Tuning a nanobody against a dynein light chain

The starting design is a nanobody modelled against a dynein light chain from Petrosaviidae. All structures and outcomes here are computer predictions, untested by experiment.

Target sequence: MGTKGSQRLAVDGQRRRRSVSGTTIGAKQAAALLHVKVIAAEMAEFMQVHAFRSARRACAQQGDRFSTKQVASEIKKEFDKTYGPTWHCIVGTSFGSFVTHSRGCFLYFTMDNILIMLFMTRSHELLTS

Starting nanobody: QVQLQESGGGLVQAGGSLRLSCAASGSTFRIFPAGWYRQAPGKQRELVAVITPGSTDYADSVKGRFTISRDNAKNTVYLQMDSLRPEDTAVYYCNALNRRDIGKQYWGQGTQVTVSS

Structure prediction before any mutation:
């Protein structure tokens, strides 16, 4: 099974002269490689890349019945583990939303025609005493 | 309050090696995740290497020559640069999140790397 570089171009013909250049691991490049379209982002570049890879992995783990709930759960769990609570993830093909999120902790993107919204809220412990 | 400090830059001959370090001041700052960027005169800043949980990644121009790593005990991120070339000449910047405020990014002041042919 070949990779999906798809056509990577790369191989065409016999002559490829390609130049090496710039950044290929930034959020724009990662989104292109992982077939992600960013709708809105307020998030550090490498956190966005982490989210795209987590989403691709979570989607790849789906079996014969695709579960948006499972995908959302896996992404949220990964982000809680890495960055601390409390992350929320919504995955679907069509939804309205209106959320409040912590500064710098919001990402909304598509992957394979599903919408993924990932954001954090900081829980303020309720005073009990 | 949080400051990132790069070190380890300098002048080196082509084919040589350098190791850059990025450390945070402050006992509560924990570098995670982090990346290295570089900017040559007259060019746009470019991402060179990134370390995230369970993963590292590199710009194609440095893959196989540079290695990013982290020492959690020292709260320090490193960039090992081997087989240096004149085109690697640039100011190198560390970029990291603070675990206590992961929505905010921090940048060091940069360290110069000059590779002579």
């Amino acid at each position: 099974m070949g990779t999906k570089g798809s056509q990577r171009l790369a191989v065409d013909g016999q002559r490829r002269r390609r130049s090496v250049s710039g950044t290929t691991i930034g959020a724009k490049q990662a989104a292109a490689l992982l077939h992600v379209k960013v709708i809105a982002a307020e998030m550090a570049e490498f956190m966005q890349v982490h989210a795209f890879r987590s989403a691709r992995r979570a989607c790849a783990q789906q079996g014969d019945r695709f579960s948006t709930k499972q995908v959302a759960s896996e992404i949220k769990k990964e982000f809680d583990k890495t960055y601390g609570p409390t992350w929320h993830c919504i995955v679907g093909t069509s939804f309205g939303s209106f959320v409040t999120h912590s500064r710098g902790c919001f990402l909304y993107f598509t992957m394979d025609n599903i919408l993924i919204m990932l954001f954090m809220t900081r829980s303020h412990e309720l005073l009990t005493s | 309050q949080v400051q990132l400090q790069e070190s380890g830059g300098g002048l080196v001959q082509a084919g040589g090696s350098l190791r850059l370090s990025c450390a945070a001041s402050g006992s509560t700052f924990r570098i995670f995740p982090a990346g290295w960027y570089r900017q040559a005169p007259g060019k746009q800043r470019e991402l060179v290497a990134v370390i995230t949980p369970g993963s590292t990644d590199y710009a194609d121009s440095v893959k196989g020559r540079f290695t990013i790593s982290r020492d959690n005990a020292k709260n320090t991120v490193y960039l090992q640069m081997d087989s240096l070339r004149p085109e690697d000449t640039a100011v190198y910047y560390c970029n990291a999140l603070n675990r206590r405020d992961i929505g905010k990014q921090y940048w060091g002041q940069g360290t110069q790397v000059t590779v002579s042919s």

Residues are numbered sequentially along each chain, not by an antibody scheme.

The nanobody sits across a largely helical surface. Its Pro33 (CDR1), Val50 (CDR2) and Leu97 (CDR3) gather around the target's Phe46, while Ile102 in CDR3 nestles among the target's Tyr83, Trp87, Cys105 and Met120. The binder's Asp57 and Asp101 form salt bridges with the target's Arg53 and Arg103, respectively. Each design below is compared with the parent, the best design up to that point.

1. What does D101Q do in CDR3? Prediction: it ranks about level with the parent, which stays. The neutral glutamine gives up the salt bridge and only grazes the target's Arg103. The nanobody repositions, losing some contacts but gaining others, including a backbone hydrogen bond from its Arg100 to the target's Arg122. These may offset the lost charge pair.

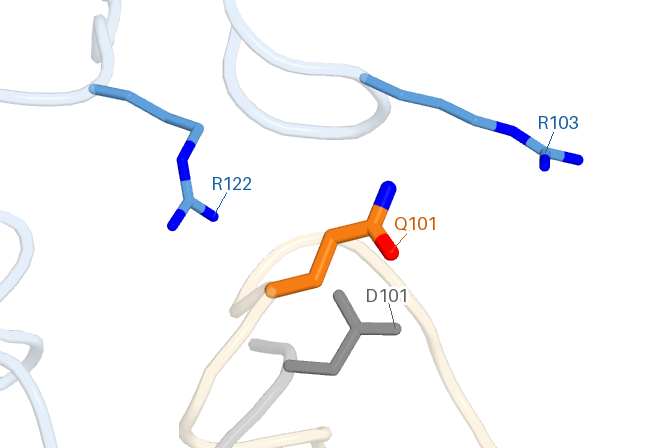
D101Q near the target's Arg103 and Arg122, with the old side chain gray, the new one orange and target residues blue, as in all the close-ups. In every panel, a dashed line is a polar contact in that particular model; a bond that most other predictions lack is treated as absent in the text.

2. How does P33A fare in CDR1? Prediction: affinity rises, and this design becomes the parent. Alanine keeps proline's contact with the target's Phe46 but leaves Tyr83, which the binder's Phe32 picks up as the nanobody resettles. Framework Tyr37 gains a hydrogen bond to the backbone of the target's Phe46, and framework Glu46 meets the target's Ile25. Removing the rigid ring plausibly allows a better seat, despite some lost contacts.

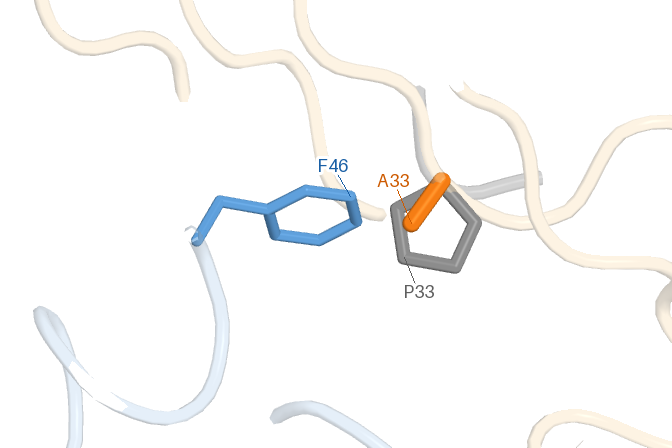
P33A beside the target's Phe46, with the old binder laid onto the new pose.

3. What about D57T in CDR2? Prediction: no real change, so the parent is kept. Threonine loses the salt bridge to the target's Arg53 and finds no lasting partner. That bridge seems dispensable here, perhaps because water competes well for charged groups.

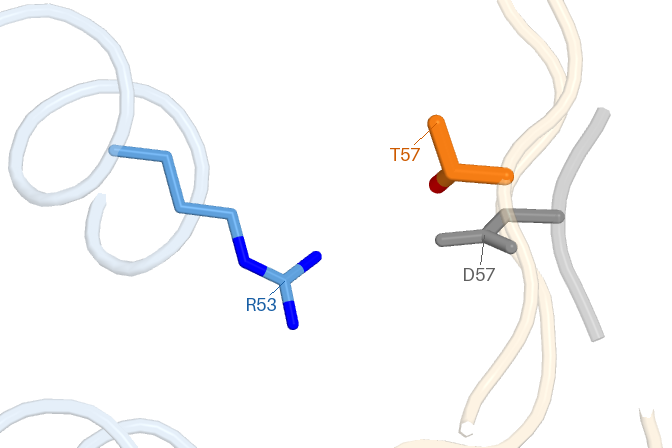
D57T and the target's Arg53.

4. What happens with Q105F, late in CDR3? Prediction: the swap is expected to hurt and is dropped. Glutamine lies against the target's Ala44, and phenylalanine reaches Met43 as well, but the binder's Glu46 loses the target's Ile25. Extra hydrophobic contact with this loop does not appear to pay for the disturbance.

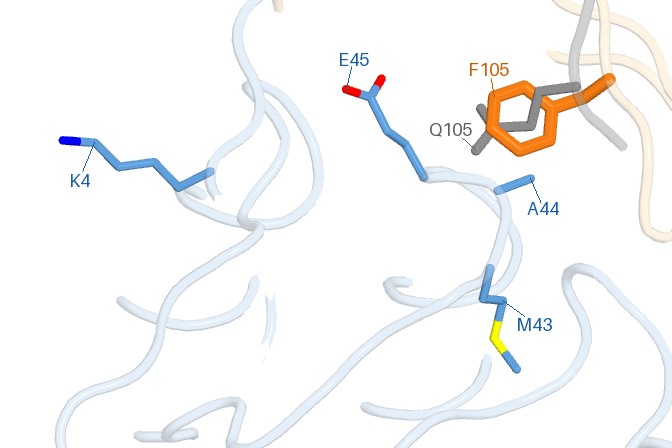
Q105F with the target's Lys4, Met43, Ala44 and Glu45.

5. Where does D101E lead? Prediction: the design ranks worse than the parent. Glutamate keeps the bridge to the target's Arg103, but the nanobody moves, and its framework Arg45 and Glu46 lose the target's Glu45 and Ile25, respectively. Since the equally long glutamine was tolerated, the cost may come from maintaining the bridge at a longer reach.

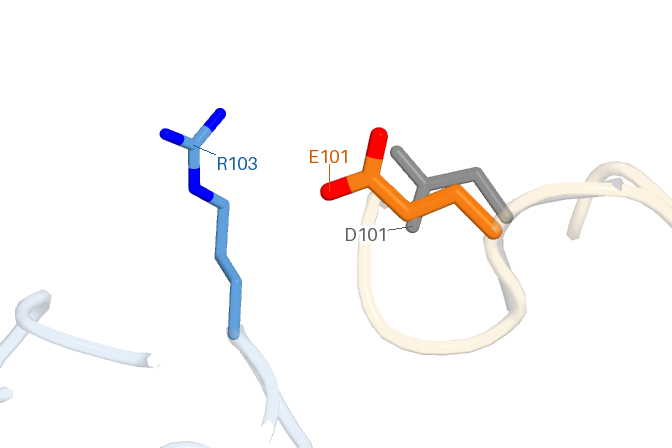
D101E and the target's Arg103, with the old binder laid onto the new pose.

6. How does CDR3 take N95R+I102L? Prediction: affinity falls sharply, and both swaps are discarded. Asn95 only skims the target's Ala44 and Phe46, and the bulkier, charged arginine does little more at Glu45 and Phe46. Leu102 keeps the target's Cys105 and Met120 but misses Tyr83. Either a poorly accommodated charge or the changed branching could be responsible.

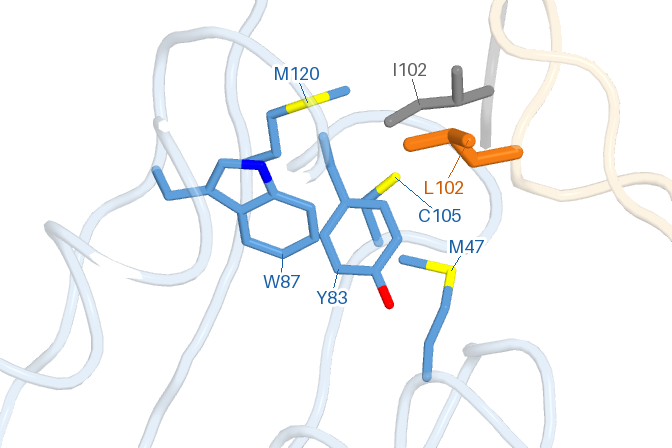
I102L among the target's Met47, Tyr83, Trp87, Cys105 and Met120.

7. What comes of L97A+K104L, both in CDR3? Prediction: by the model, this design is much less likely to bind, so the parent stands. Alanine loses leucine's hold on the target's Phe46 and Met47, and Leu104 loses lysine's contact with the target's Arg103. The binder shifts, and its Ile102 slips off the target's Cys105. A hydrophobic gap at 97 is a plausible cause, though the pair cannot be separated.

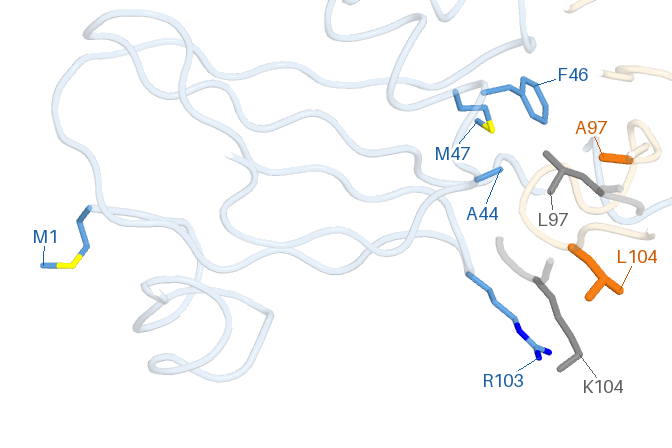
L97A+K104L with the target's Met1, Ala44, Phe46, Met47 and Arg103.

8. And T52N+L97F, spanning CDR2 and CDR3? Prediction: it ranks far worse and is set aside. In the parent, Thr52 rests against the target's Thr82, and Leu97 against Phe46 and Met47. The model cannot place the variant reliably, so there are no new contacts to read. The aromatic ring might crowd the site, or asparagine might be too polar for its spot.

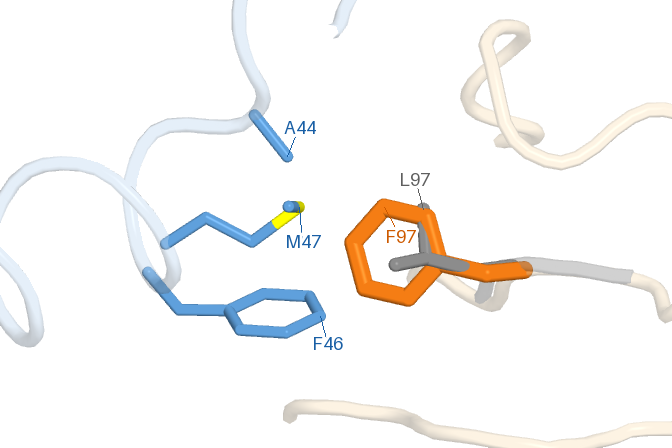
L97F laid onto the earlier design's pose, near the target's Ala44, Phe46 and Met47.

9. What does D57G do in CDR2? Prediction: it is expected to hurt, leaving the parent in place. The bridge to the target's Arg53 disappears, as does the contact between the binder's Glu46 and the target's Ile25. Threonine gave up the same bridge harmlessly, so glycine's extra backbone freedom is the likelier problem.

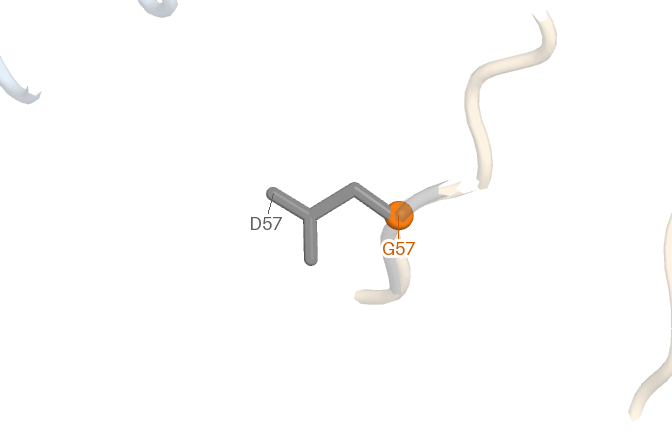
D57G with the old binder laid onto the new pose, and no target residue close enough to draw.

10. How does L97Q+I102K fare in CDR3? Prediction: affinity drops steeply, and neither swap is kept. The model finds no trustworthy arrangement for the complex. Leu97 had covered the target's Phe46 and Met47, and Ile102 its Tyr83, Cys105 and Met120. Burying an amide and a charge against such greasy surfaces is probably costly, though each one's share is unknown.

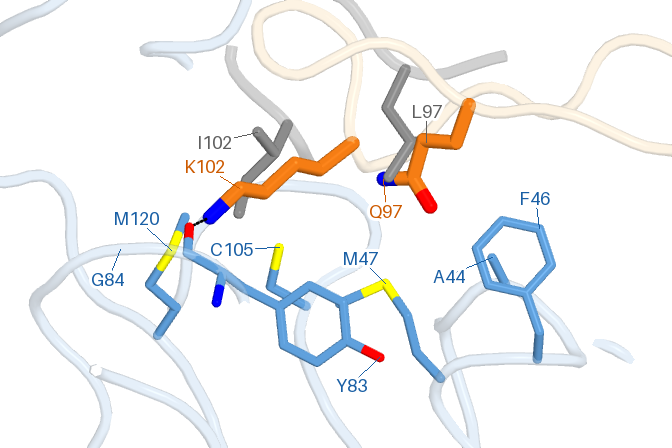
L97Q+I102K with the target's Ala44, Phe46, Met47, Tyr83, Gly84, Cys105 and Met120.

11. What about T52I+L97I? Prediction: the design ranks better and takes over as parent. Ile52 keeps threonine's contact with the target's Thr82 and adds Phe46 and His50. Ile97 stays on the target's Phe46 while trading Met47 for Tyr83, and the binder's Ile102 regains the target's Trp87. Branched hydrocarbon side chains seem to suit this aromatic surface, although neither swap can take the credit alone.

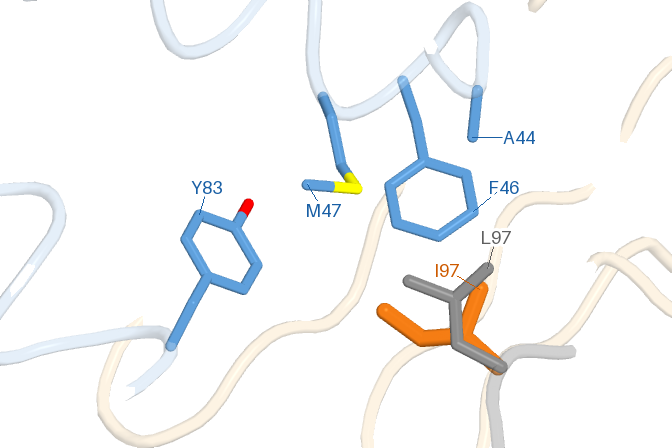
L97I with the target's Ala44, Phe46, Met47 and Tyr83.

12. What follows from I52S+D57Q in CDR2? Prediction: the design is far less likely to bind, by the model, and is abandoned. No dependable binding arrangement emerges. Serine removes the bulk that met the target's Phe46, His50 and Thr82, and glutamine removes the charge facing Arg53. The earlier tolerance of D57T points toward position 52, but only indirectly.

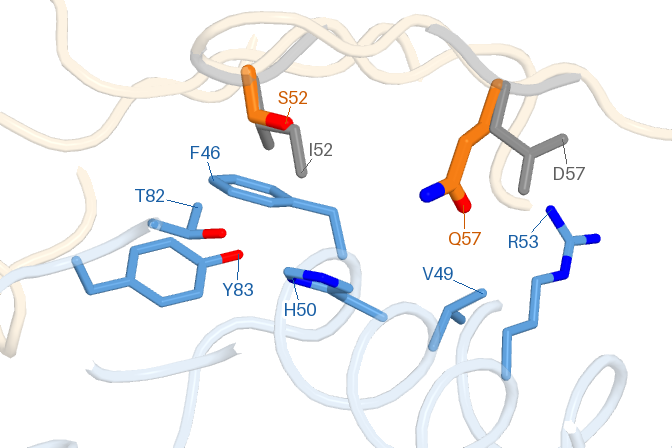
I52S+D57Q laid onto the earlier design's pose, with the target's Phe46, Val49, His50, Arg53, Thr82 and Tyr83.

13. Where does P53G+I102P land? Prediction: roughly level with the parent, which is retained. Neither proline nor glycine at CDR2 position 53 holds a lasting contact. Pro102 keeps the target's Tyr83 and Met120 and adds Met47, but loses Trp87 and Cys105. The nanobody moves, with its Phe32 reaching the target's Thr82 and its Tyr37 switching its hydrogen bond from the target's Phe46 backbone to Glu45. Gains and losses may cancel.

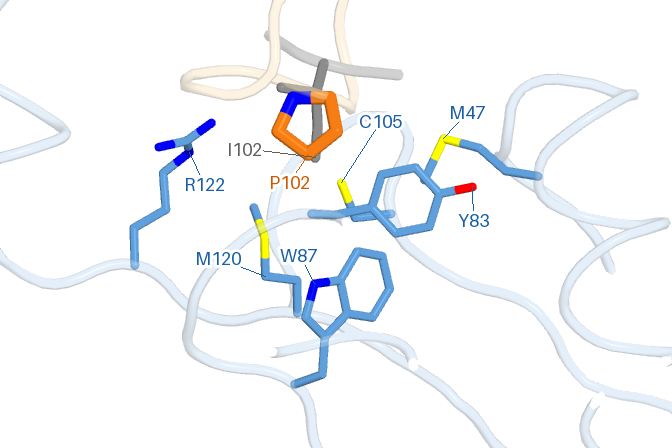
I102P with the target's Met47, Tyr83, Trp87, Cys105, Met120 and Arg122.

14. What does I102P do alone? Prediction: it ranks worse and is not kept. Proline meets the target's Met47 and Met120 but gives up Tyr83, Trp87 and Cys105, and the binder's Tyr37 loses its hydrogen bond to the target's backbone. The compact ring seems to fill the pocket poorly. In the previous design, Gly53 may have compensated by letting the binder adjust.

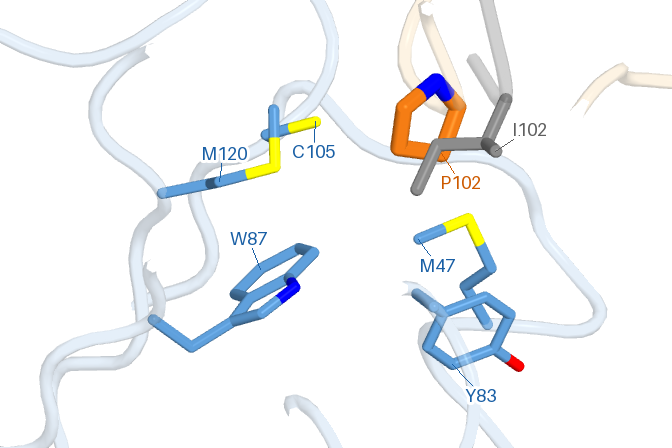
I102P among the target's Met47, Tyr83, Trp87, Cys105 and Met120.

15. How about D101G+I102V in CDR3? Prediction: the pair is expected to hurt badly, so the parent remains. Glycine forfeits the bridge to the target's Arg103, while valine retains only Met120 of isoleucine's pocket. The binder's Tyr37 again loses its hydrogen bond to the target's backbone. An underfilled pocket and a floppier loop could both contribute.

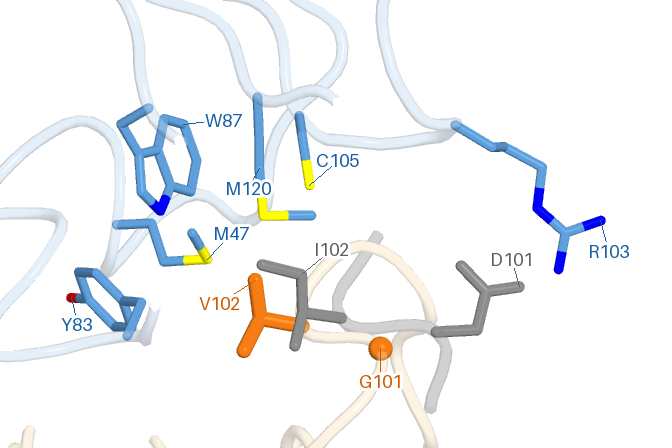
D101G+I102V with the target's Met47, Tyr83, Trp87, Arg103, Cys105 and Met120.

16. What happens with V50L in CDR2? Prediction: affinity rises, making this the new parent. Valine touches the target's Phe46, and as the nanobody adjusts, the longer leucine reaches Val49 too. The extra carbon probably helps cover the hydrophobic face of that helix.

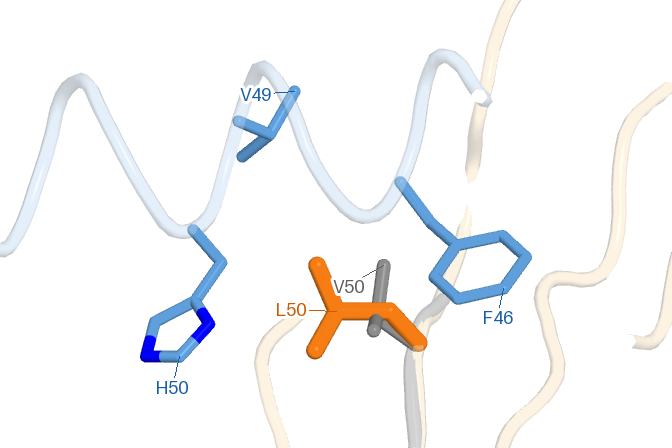
V50L with the target's Phe46, Val49 and His50, the old binder laid onto the new pose.

17. How does I102P fare on this parent? Prediction: by the model, it is less likely to bind, and Ile102 stays. Proline holds the target's Tyr83 and Met120 but loses Trp87 and Cys105. The shifted binder gains a salt bridge from its Asp101 to the target's Arg122, which apparently cannot make up for the thinner packing.

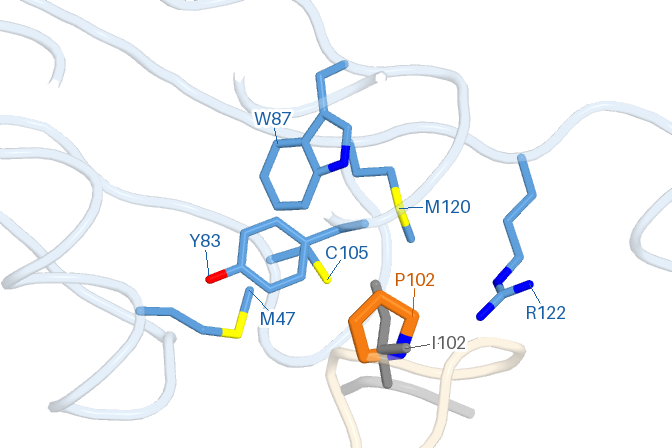
I102P near the target's Met47, Tyr83, Trp87, Cys105, Met120 and Arg122.

18. What does L50V+S55D do in CDR2? Prediction: it ranks worse, and the parent holds. Asp55 forms a salt bridge to the target's Arg53, where serine had no stable partner, but returning to valine loses the target's Val49 and the binder repositions. Given the earlier gain from V50L, the reversal probably accounts for some of the drop, and the new bridge does not rescue it.

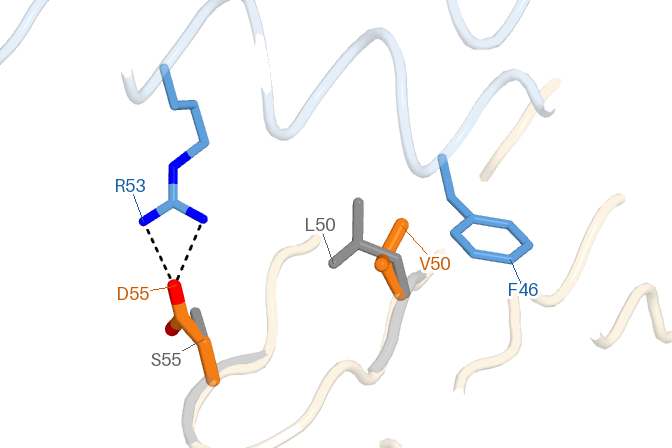
L50V+S55D with the target's Phe46 and Arg53, the old binder laid onto the new pose.

The best overall is design 16, carrying P33A+V50L+T52I+L97I. It ranks far better than the start, and the model is confident of its interface.

Final nanobody: QVQLQESGGGLVQAGGSLRLSCAASGSTFRIFAAGWYRQAPGKQRELVALIIPGSTDYADSVKGRFTISRDNAKNTVYLQMDSLRPEDTAVYYCNAINRRDIGKQYWGQGTQVTVSS

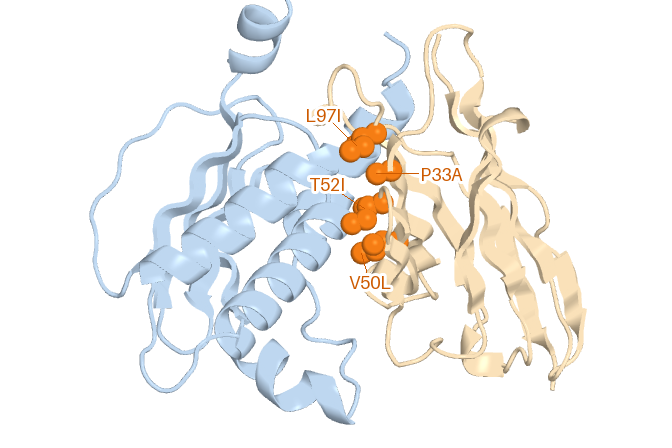
The final complex, target pale blue and binder pale orange, with side chains that differ from the start as orange spheres.

So what does this target want? The predictions favor close hydrophobic coverage of its Phe46, Val49 and Tyr83. On the binder, that means a small alanine at 33, leucine at 50 and isoleucines at 52 and 97, the latter pair supported only jointly. Phe32 and framework Leu47 extend the coverage, while Tyr37 hydrogen bonds to the target's backbone. At binder position 102, the predictions favor isoleucine, which spans the target's Tyr83, Trp87, Cys105 and Met120. Every replacement makes less contact with that pocket.

The salt bridges from the binder's Asp57 and Asp101 look secondary, since threonine and glutamine, respectively, can stand in. The predictions argue against glycine at 57, glutamate at 101, phenylalanine at 105 and proline on its own at 102. From paired swaps, they also caution against small or polar residues at 52, 97 and 102, and against an aromatic ring at 97.